# An antibody interface on intraflagellar transport protein 122 homolog

The target is the eukaryotic intraflagellar transport protein 122 homolog, in a sequence that may represent a single domain. Its site comprises several strands, a short helix and adjoining loops, and presents both hydrophobic and charged side chains.

Target sequence: MQEIYAIRWSPTGPGTNNPNQQLILASASFDSTVKLWDVELGKLLYSLNGHKDPVYSVAFSPNGEYLASGSLDKSMHIWSLKDGKIVKTYTGNGGIFEVCWNKEGDKLAACFANNTLCVLDFRM

The binder is an antibody Fv with a heavy chain (HC) and a light chain (LC), each numbered sequentially.

Starting design: VH: QVQLVQSGAEVKKPGASVKVSCKASGYTSGIARVNWMRQAPGQGLEWMGWILVQKGETTYADKFQGRVTFTLDTSISTAYMELSRLRSDDTAVYYCARLQIDLAGVTVTWIWGQGTLVTVSS VL: DVVMTQSPLSLPVTLGQPASISCRSSQSLVYIDGDSLLHWYLQKPGQSPQLLIYEASNRASGVPDRFSGSGSGTDFTLKISRVEAEDVGVYYCMQSLHRPYTFGQGTKLEIK

This is the structural model for those sequences.
Amino acid sequence: MQEIYAIRWSPTGPGTNNPNQQLILASASFDSTVKLWDVELGKLLYSLNGHKDPVYSVAFSPNGEYLASGSLDKSMHIWSLKDGKIVKTYTGNGGIFEVCWNKEGDKLAACFANNTLCVLDFRM
Amino acid sequence: QVQLVQSGAEVKKPGASVKVSCKASGYTSGIARVNWMRQAPGQGLEWMGWILVQKGETTYADKFQGRVTFTLDTSISTAYMELSRLRSDDTAVYYCARLQIDLAGVTVTWIWGQGTLVTVSS
Amino acid sequence: DVVMTQSPLSLPVTLGQPASISCRSSQSLVYIDGDSLLHWYLQKPGQSPQLLIYEASNRASGVPDRFSGSGSGTDFTLKISRVEAEDVGVYYCMQSLHRPYTFGQGTKLEIK
Repeated sequence: MQEIYAIRWSPTGPGTNNPNQQLILASASFDSTVKLWDVELGKLLYSLNGHKDPVYSVAFSPNGEYLASGSLDKSMHIWSLKDGKIVKTYTGNGGIFEVCWNKEGDKLAACFANNTLCVLDFRM
Repeated sequence: QVQLVQSGAEVKKPGASVKVSCKASGYTSGIARVNWMRQAPGQGLEWMGWILVQKGETTYADKFQGRVTFTLDTSISTAYMELSRLRSDDTAVYYCARLQIDLAGVTVTWIWGQGTLVTVSS
Repeated sequence: DVVMTQSPLSLPVTLGQPASISCRSSQSLVYIDGDSLLHWYLQKPGQSPQLLIYEASNRASGVPDRFSGSGSGTDFTLKISRVEAEDVGVYYCMQSLHRPYTFGQGTKLEIK
């Protein structure tokens, strides 16, 4: 039985890739996957496979184009939601329990198991 | 399995309001939307909108915008549809239908209530 | 609004014979993943609608394999390979891609 540790709704409205307020949900699973769902239609859009251990946290970039995922495998992946591919990986010294973006979408924060916080620049 | 039980038939006068309940019983985990539809006597089905259980977010079909309100009481697993300023052409059977998504099992189910007849007459 | 047009609207069928119902939409029902968001329901006399086919061709749980759906985009077909007495009722196609969600007019299937 797979457990879901976190869910996050994608951003909606003007300036996002979801201006029409579709109900898009990201889930972080014990089975080491991140999944994207269209909840209105009940459809699984992506199964994002790249973590080796349970995924604890997911966060959409403010415009919805990227997803960050944090895992017990000590890594944070940044996924492009255009094609479902990892565009960047950060590896820390401990499991990652929380990830988030700043309002501009050019920085991320990761909270590690040892209660440290790392702020990371994101530029494509 | 999840079942939806709706409130009983109602008779209303023009200008009044009606509030139909839709109670979910059984296992209700996951993400769910409750849709509302109606079917006038001898007619087809008409979608009125939905409410997302987890966020309380609503969408109303334009035809009903301003006259219909969807609400929830999560403590008793019940969704409500209230239609105001009733007219005789609002006479219909009103249905709730729940789209249930199990994120862990990756399954989607649709469940319909039994319907509630609302009659609007002078 | 997306208009859903069913044909025929009345379908008398002899027991054991096949039946076919057409549904046409005024707009494409293809979602970004390539699936068509067209669903078929049966409303038996005195009952609420029940889902038969979702996303054009997938049978809902518990639906006999004599029911099949086909089509994509704007043109869809529901087929019953051998009609049984329990199949009597009104069949609706329904689209869920474009708001408002809309239903076809219904096809009343009767045993003649």

Each trial mutates the best design so far, called the parent. All structures and changes in binding are computed, and none has been checked by experiment.

## The heavy-chain loops around target W9 and W37

In trial 1, HC L103F is predicted to destabilize binding. The parent's leucine, in CDR-H3, rests against target I4, L25 and W37. The variant cannot be placed reliably, so its contacts are unknown, but a rigid aromatic ring may fit this patch less well than a branched aliphatic chain. Leucine stays.

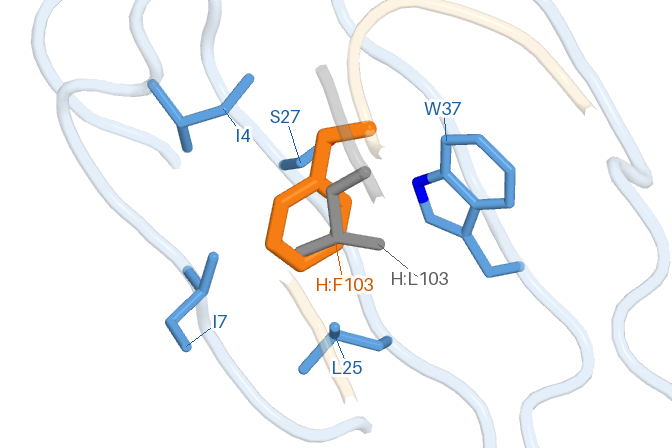
HC L103F near target I4, L25 and W37, with the old side chain gray, the new one orange and target residues blue. Only one of the repeated predictions is pictured each time, with dashes for its possible hydrogen bonds; only those that persist from model to model count as bonds in the text.

Carrying HC I101V, the design in trial 2 is expected to bind more weakly than the parent. This CDR-H3 isoleucine lies against target W37, V39 and G42. Valine is one carbon smaller and may leave the space underfilled, although there is no dependable structure to confirm this. Isoleucine is retained.

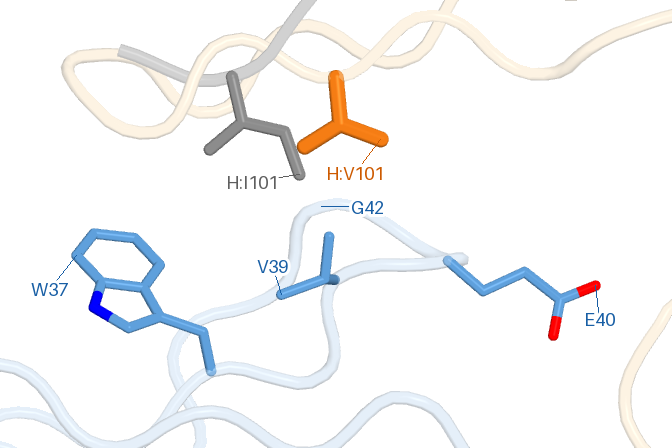
HC I101V beside target W37, V39 and G42.

Trial 3 sets HC L52F against the parent, and the variant is modelled to bind less tightly. The CDR-H2 leucine contacts target W9 and L23, whereas the placement of phenylalanine is uncertain. Both are hydrophobic, which suggests that size or shape is the difficulty. The mutation is dropped.

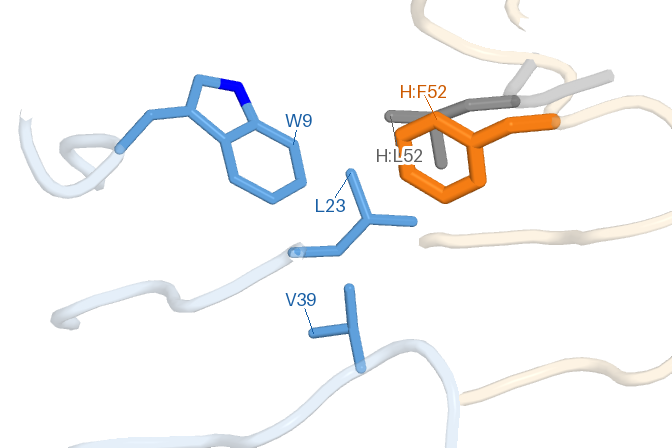
HC L52F with target W9, L23 and V39.

## The target helix and its flanks

In trial 4, HC W110R strengthens predicted binding. The CDR-H3 tryptophan has no persistent contact with the target, and arginine only grazes target L41 and G42. A flexible hydrogen-bond donor could suit the backbone at the end of the helix, but such faint contact does not by itself explain the gain. This variant becomes the parent.

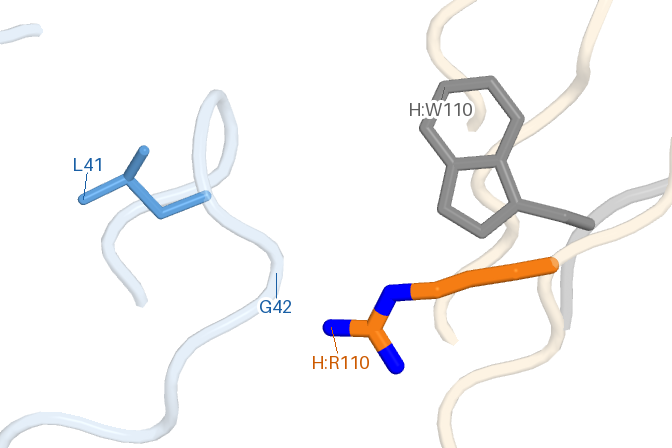
HC W110R next to target L41 and G42.

The change in trial 5 is HC I31Q, computed to be strongly destabilizing for binding. In CDR-H1, isoleucine sits against the nonpolar side chains of target W9, L25 and V39. The variant yields no trustworthy arrangement, but an amide buried here would plausibly give up water without finding new hydrogen-bond partners. The parent stands.

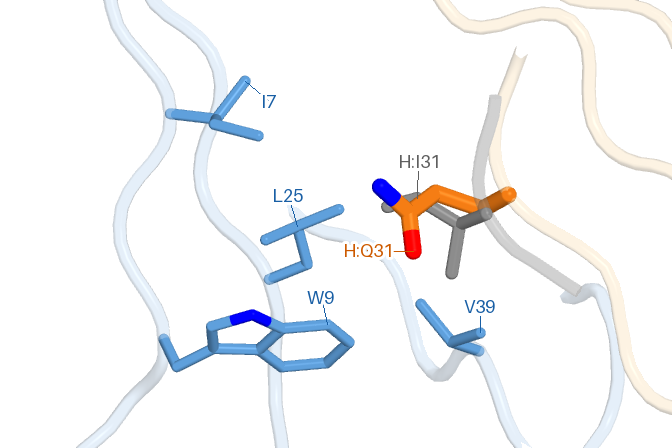
HC I31Q among target W9, L25 and V39.

With HC G105S + LC L37I, the design in trial 6 is predicted to be a much stronger binder than the parent. Neither glycine nor serine at HC 105, in CDR-H3, holds a contact with the target. In CDR-L1, isoleucine keeps the leucine's contact with target L41 and adds target K43, while HC W50 gains a hydrogen bond to target E40. Closer packing and an altered loop conformation could both contribute, so neither mutation can be credited alone. Both are carried forward.

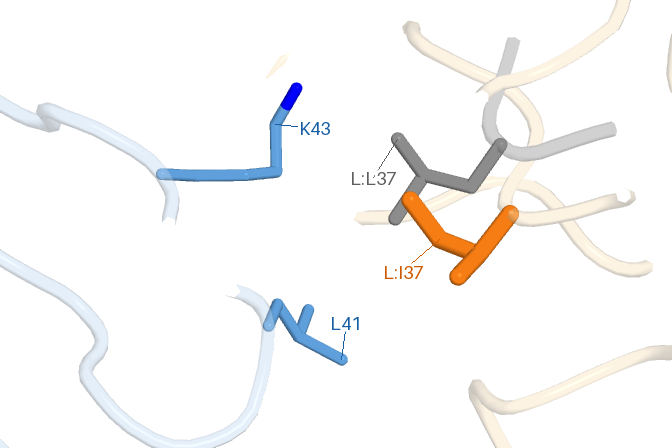
LC L37I with target L41 and K43.

Compared with this parent, the HC R33L variant of trial 7 is modelled to bind more tightly. The CDR-H1 arginine lies against target E40 and donates a hydrogen bond to its backbone; leucine keeps only the packing. Arginine shows no salt bridge here, so the cost of partly burying its charge may outweigh that bond. Leucine enters the parent.

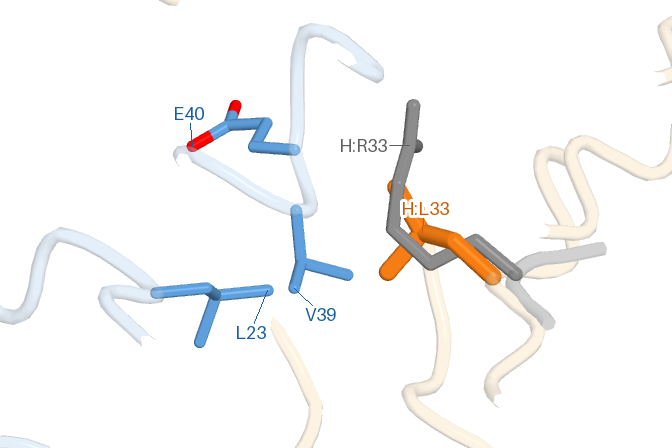
HC R33L near target L23, V39 and E40.

## The amino-terminal segment of the target

In trial 8, HC A104P weakens predicted binding. The CDR-H3 alanine only brushes target Q2 and I4. Proline settles against target E3 and I4, but neighbouring HC L103 loses its contact with target L25. Proline's constrained backbone may shift the loop, trading a valuable contact for peripheral ones. Alanine is kept.

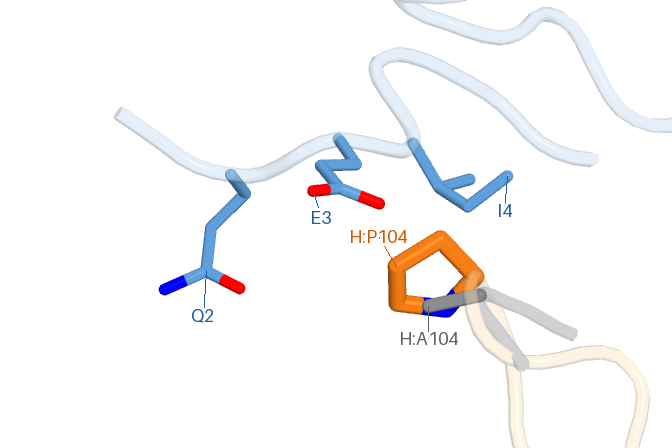
HC A104P alongside target Q2, E3 and I4.

Trial 9 introduces HC Q54E, with a computed verdict of neutral for binding. Glutamine and glutamate both rest on target W9 from CDR-H2, suggesting that their shared shape matters more than their charge. The parent is unchanged.

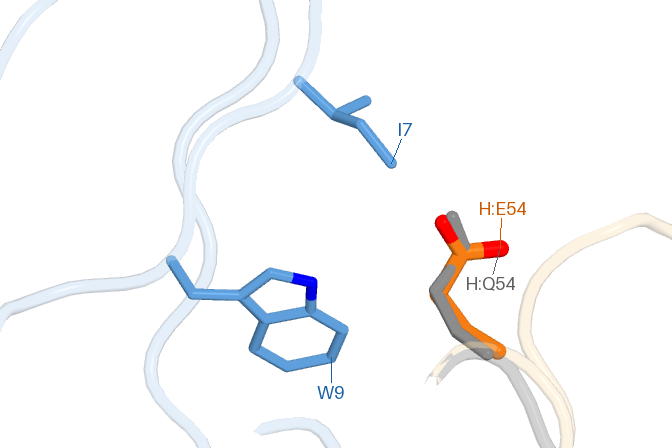
HC Q54E with target I7 and W9.

## The light-chain loops at target E40 and K43

Carrying LC R99L, the design in trial 10 is expected to bind about as well as the parent. The CDR-L3 arginine forms a salt bridge with target E40 and a hydrogen bond to the backbone of target Q21. Leucine loses both and scarcely reaches that glutamate, while HC A104 gains contact with target Q2. The polar bonds may do little more than repay the cost of displacing water. The mutation is not adopted.

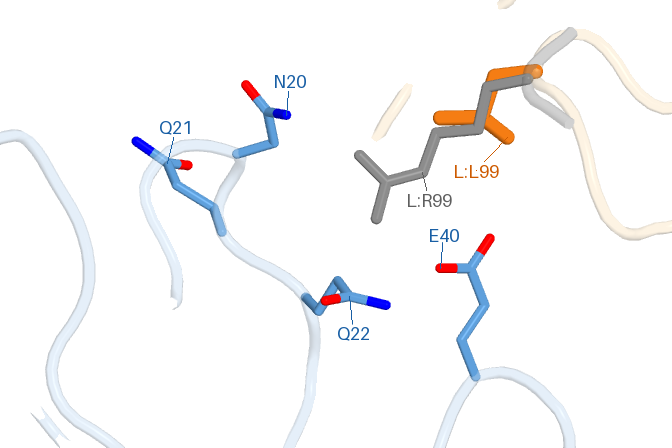
LC R99L near target Q21 and E40.

In trial 11, the LC Y31V variant and the parent are predicted to bind about equally. The CDR-L1 tyrosine hydrogen-bonds to target D38 and lies across target D38, L41, K43 and L45. Valine retains only the lysine contact, but LC L97 now meets target L41, which may partly compensate. Tyrosine remains.

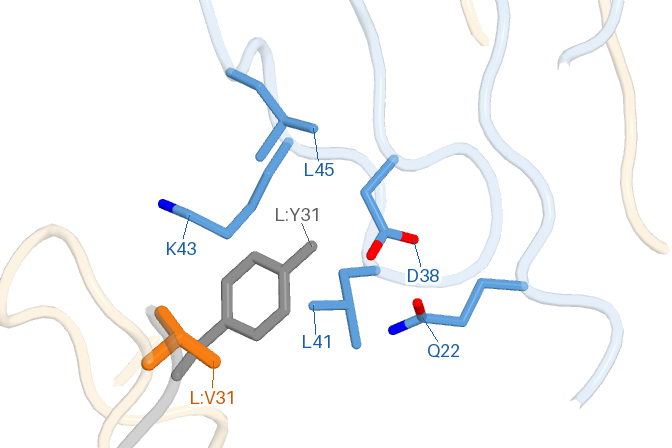
LC Y31V with target D38, L41, K43 and L45.

LC D33E, in trial 12, leaves modelled binding essentially as it is. The CDR-L1 aspartate pairs with target K43, whereas the longer glutamate makes no lasting contact. LC D35 and E55 also form salt bridges with that lysine, so this one may be redundant. The parent keeps aspartate.

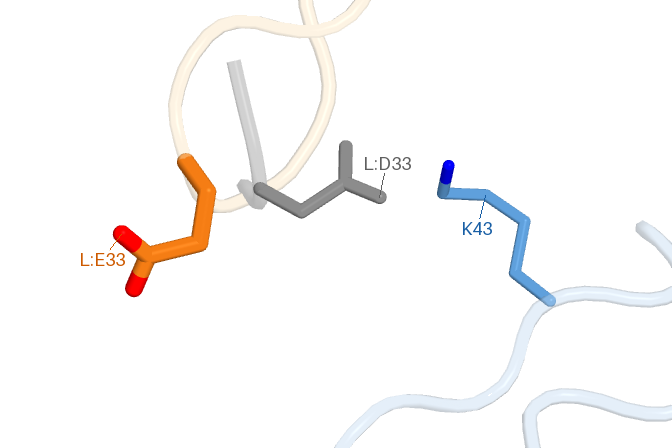
LC D33E beside target K43.

The mutation in trial 13 is LC R99K, computed to be neutral for binding. Lysine preserves the salt bridge with target E40 but loses the backbone bond to target Q21. Since leucine is also tolerated, the conserved charge is unlikely to be the whole explanation. Arginine stays.

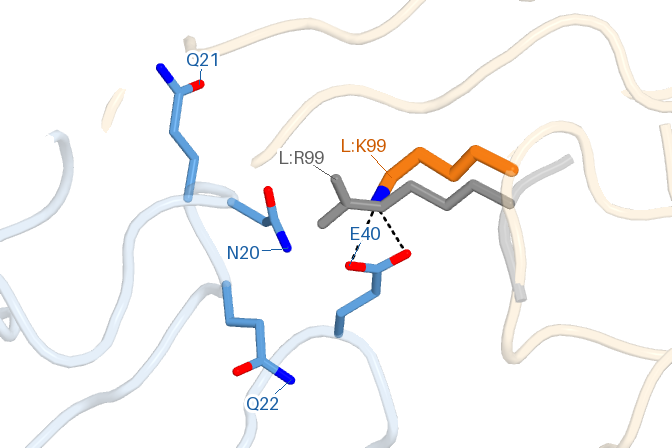
LC R99K near target Q21 and E40.

## The CDR-H2 and CDR-H3 surfaces

Bearing HC L52Y + HC A104K, the design in trial 14 is predicted to be a weaker binder than the parent. Tyrosine keeps the leucine's contacts with target W9 and L23. Lysine, unlike the lightly touching alanine, lies along target M1, Q2 and E3 and forms a salt bridge with the last. However, HC I31 loses target L25 and HC Q54 loses target W9. An aromatic ring at HC 52 may displace its neighbours, consistent with trial 3, but the two effects cannot be separated. Neither mutation is kept.

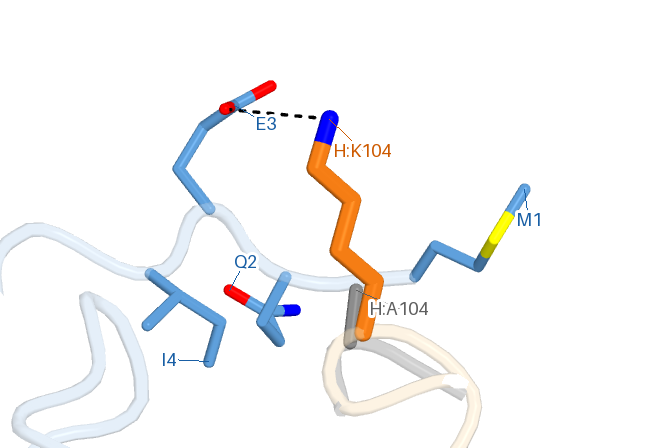
HC A104K with target M1, Q2, E3 and I4.

Against the parent, the HC I101Y variant of trial 15 is modelled to bind less tightly. Tyrosine retains contact with target W37 and V39, adds target G42, and hydrogen-bonds to the backbone of the latter two. Elsewhere, HC Q54 exchanges packing against target W9 for a hydrogen bond, HC I31 loses target L25, and HC R110 loses the bond it makes in the parent to the backbone of target L41. The larger ring seems to gain contacts at its neighbours' expense. Taken with the valine result, this suggests a narrow size preference, and isoleucine is retained.

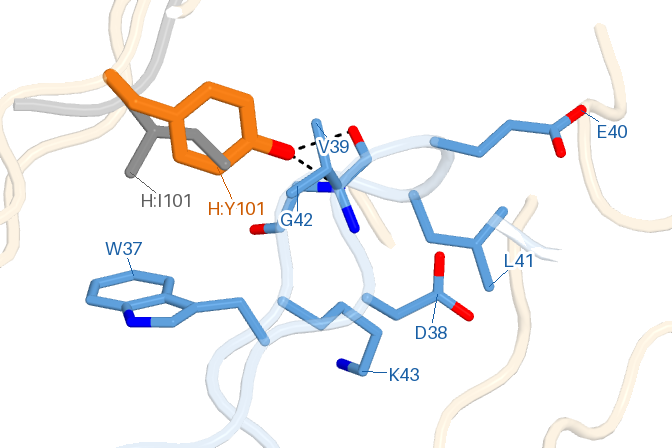
HC I101Y among target W37, V39, L41 and G42.

In trial 16, HC V106G leaves predicted binding about the same. The CDR-H3 valine rests on target K35 and W37, while glycine only skims the tryptophan. The contacts do not explain why this loss is tolerated. The parent is kept.

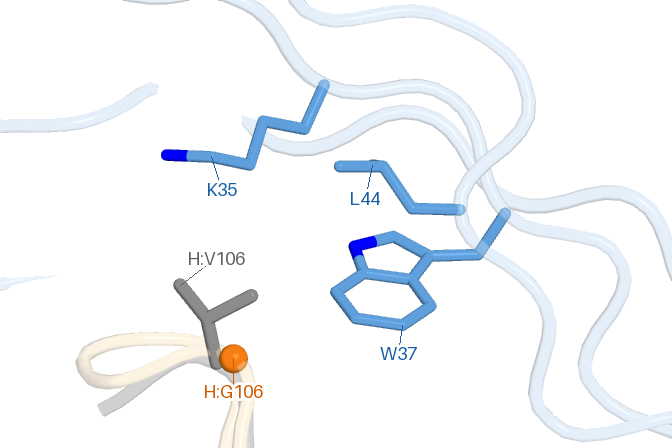
HC V106G near target K35, W37 and L44.

## The interface as a whole

The best design is that of trial 7, which combines HC R33L + HC G105S + HC W110R + LC L37I. It is predicted to bind far better than the starting design, and its interface is modelled with confidence.

Final design: VH: QVQLVQSGAEVKKPGASVKVSCKASGYTSGIALVNWMRQAPGQGLEWMGWILVQKGETTYADKFQGRVTFTLDTSISTAYMELSRLRSDDTAVYYCARLQIDLASVTVTRIWGQGTLVTVSS VL: DVVMTQSPLSLPVTLGQPASISCRSSQSLVYIDGDSILHWYLQKPGQSPQLLIYEASNRASGVPDRFSGSGSGTDFTLKISRVEAEDVGVYYCMQSLHRPYTFGQGTKLEIK

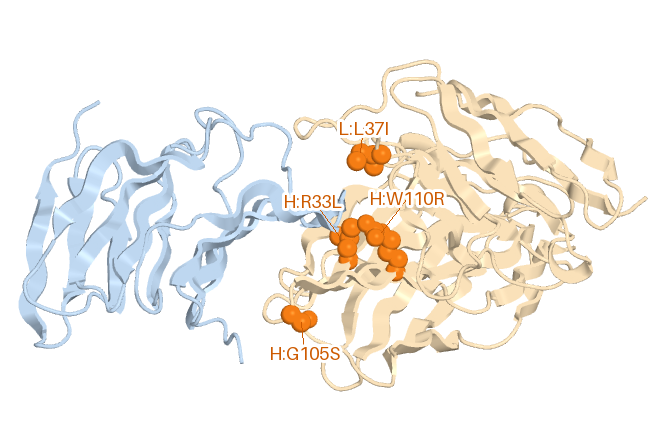
The whole final complex, with the target pale blue, the binder pale orange and side chains that differ from the start as orange spheres.

The predictions favor closely fitted aliphatic side chains over the hydrophobic surface formed by target I4, W9, L23, L25, W37 and V39. Isoleucine at HC 31 and 101 and leucine at HC 52 and 103 appear to carry the interface. Around the target helix, they favor leucine at HC 33 and arginine at HC 110, as well as isoleucine at LC 37 together with serine at HC 105.

HC 54 and 106 and LC 31, 33 and 99 each tolerate the replacements tried, even where a salt bridge disappears, although these changes are untested in combination. The predictions argue most strongly against a polar side chain such as glutamine at HC 31. They also disfavor aromatic rings at HC 52, 101 and 103, a shorter chain at HC 101 and proline at HC 104. On this target, new contacts are not expected to help when they come at the cost of the existing hydrophobic packing.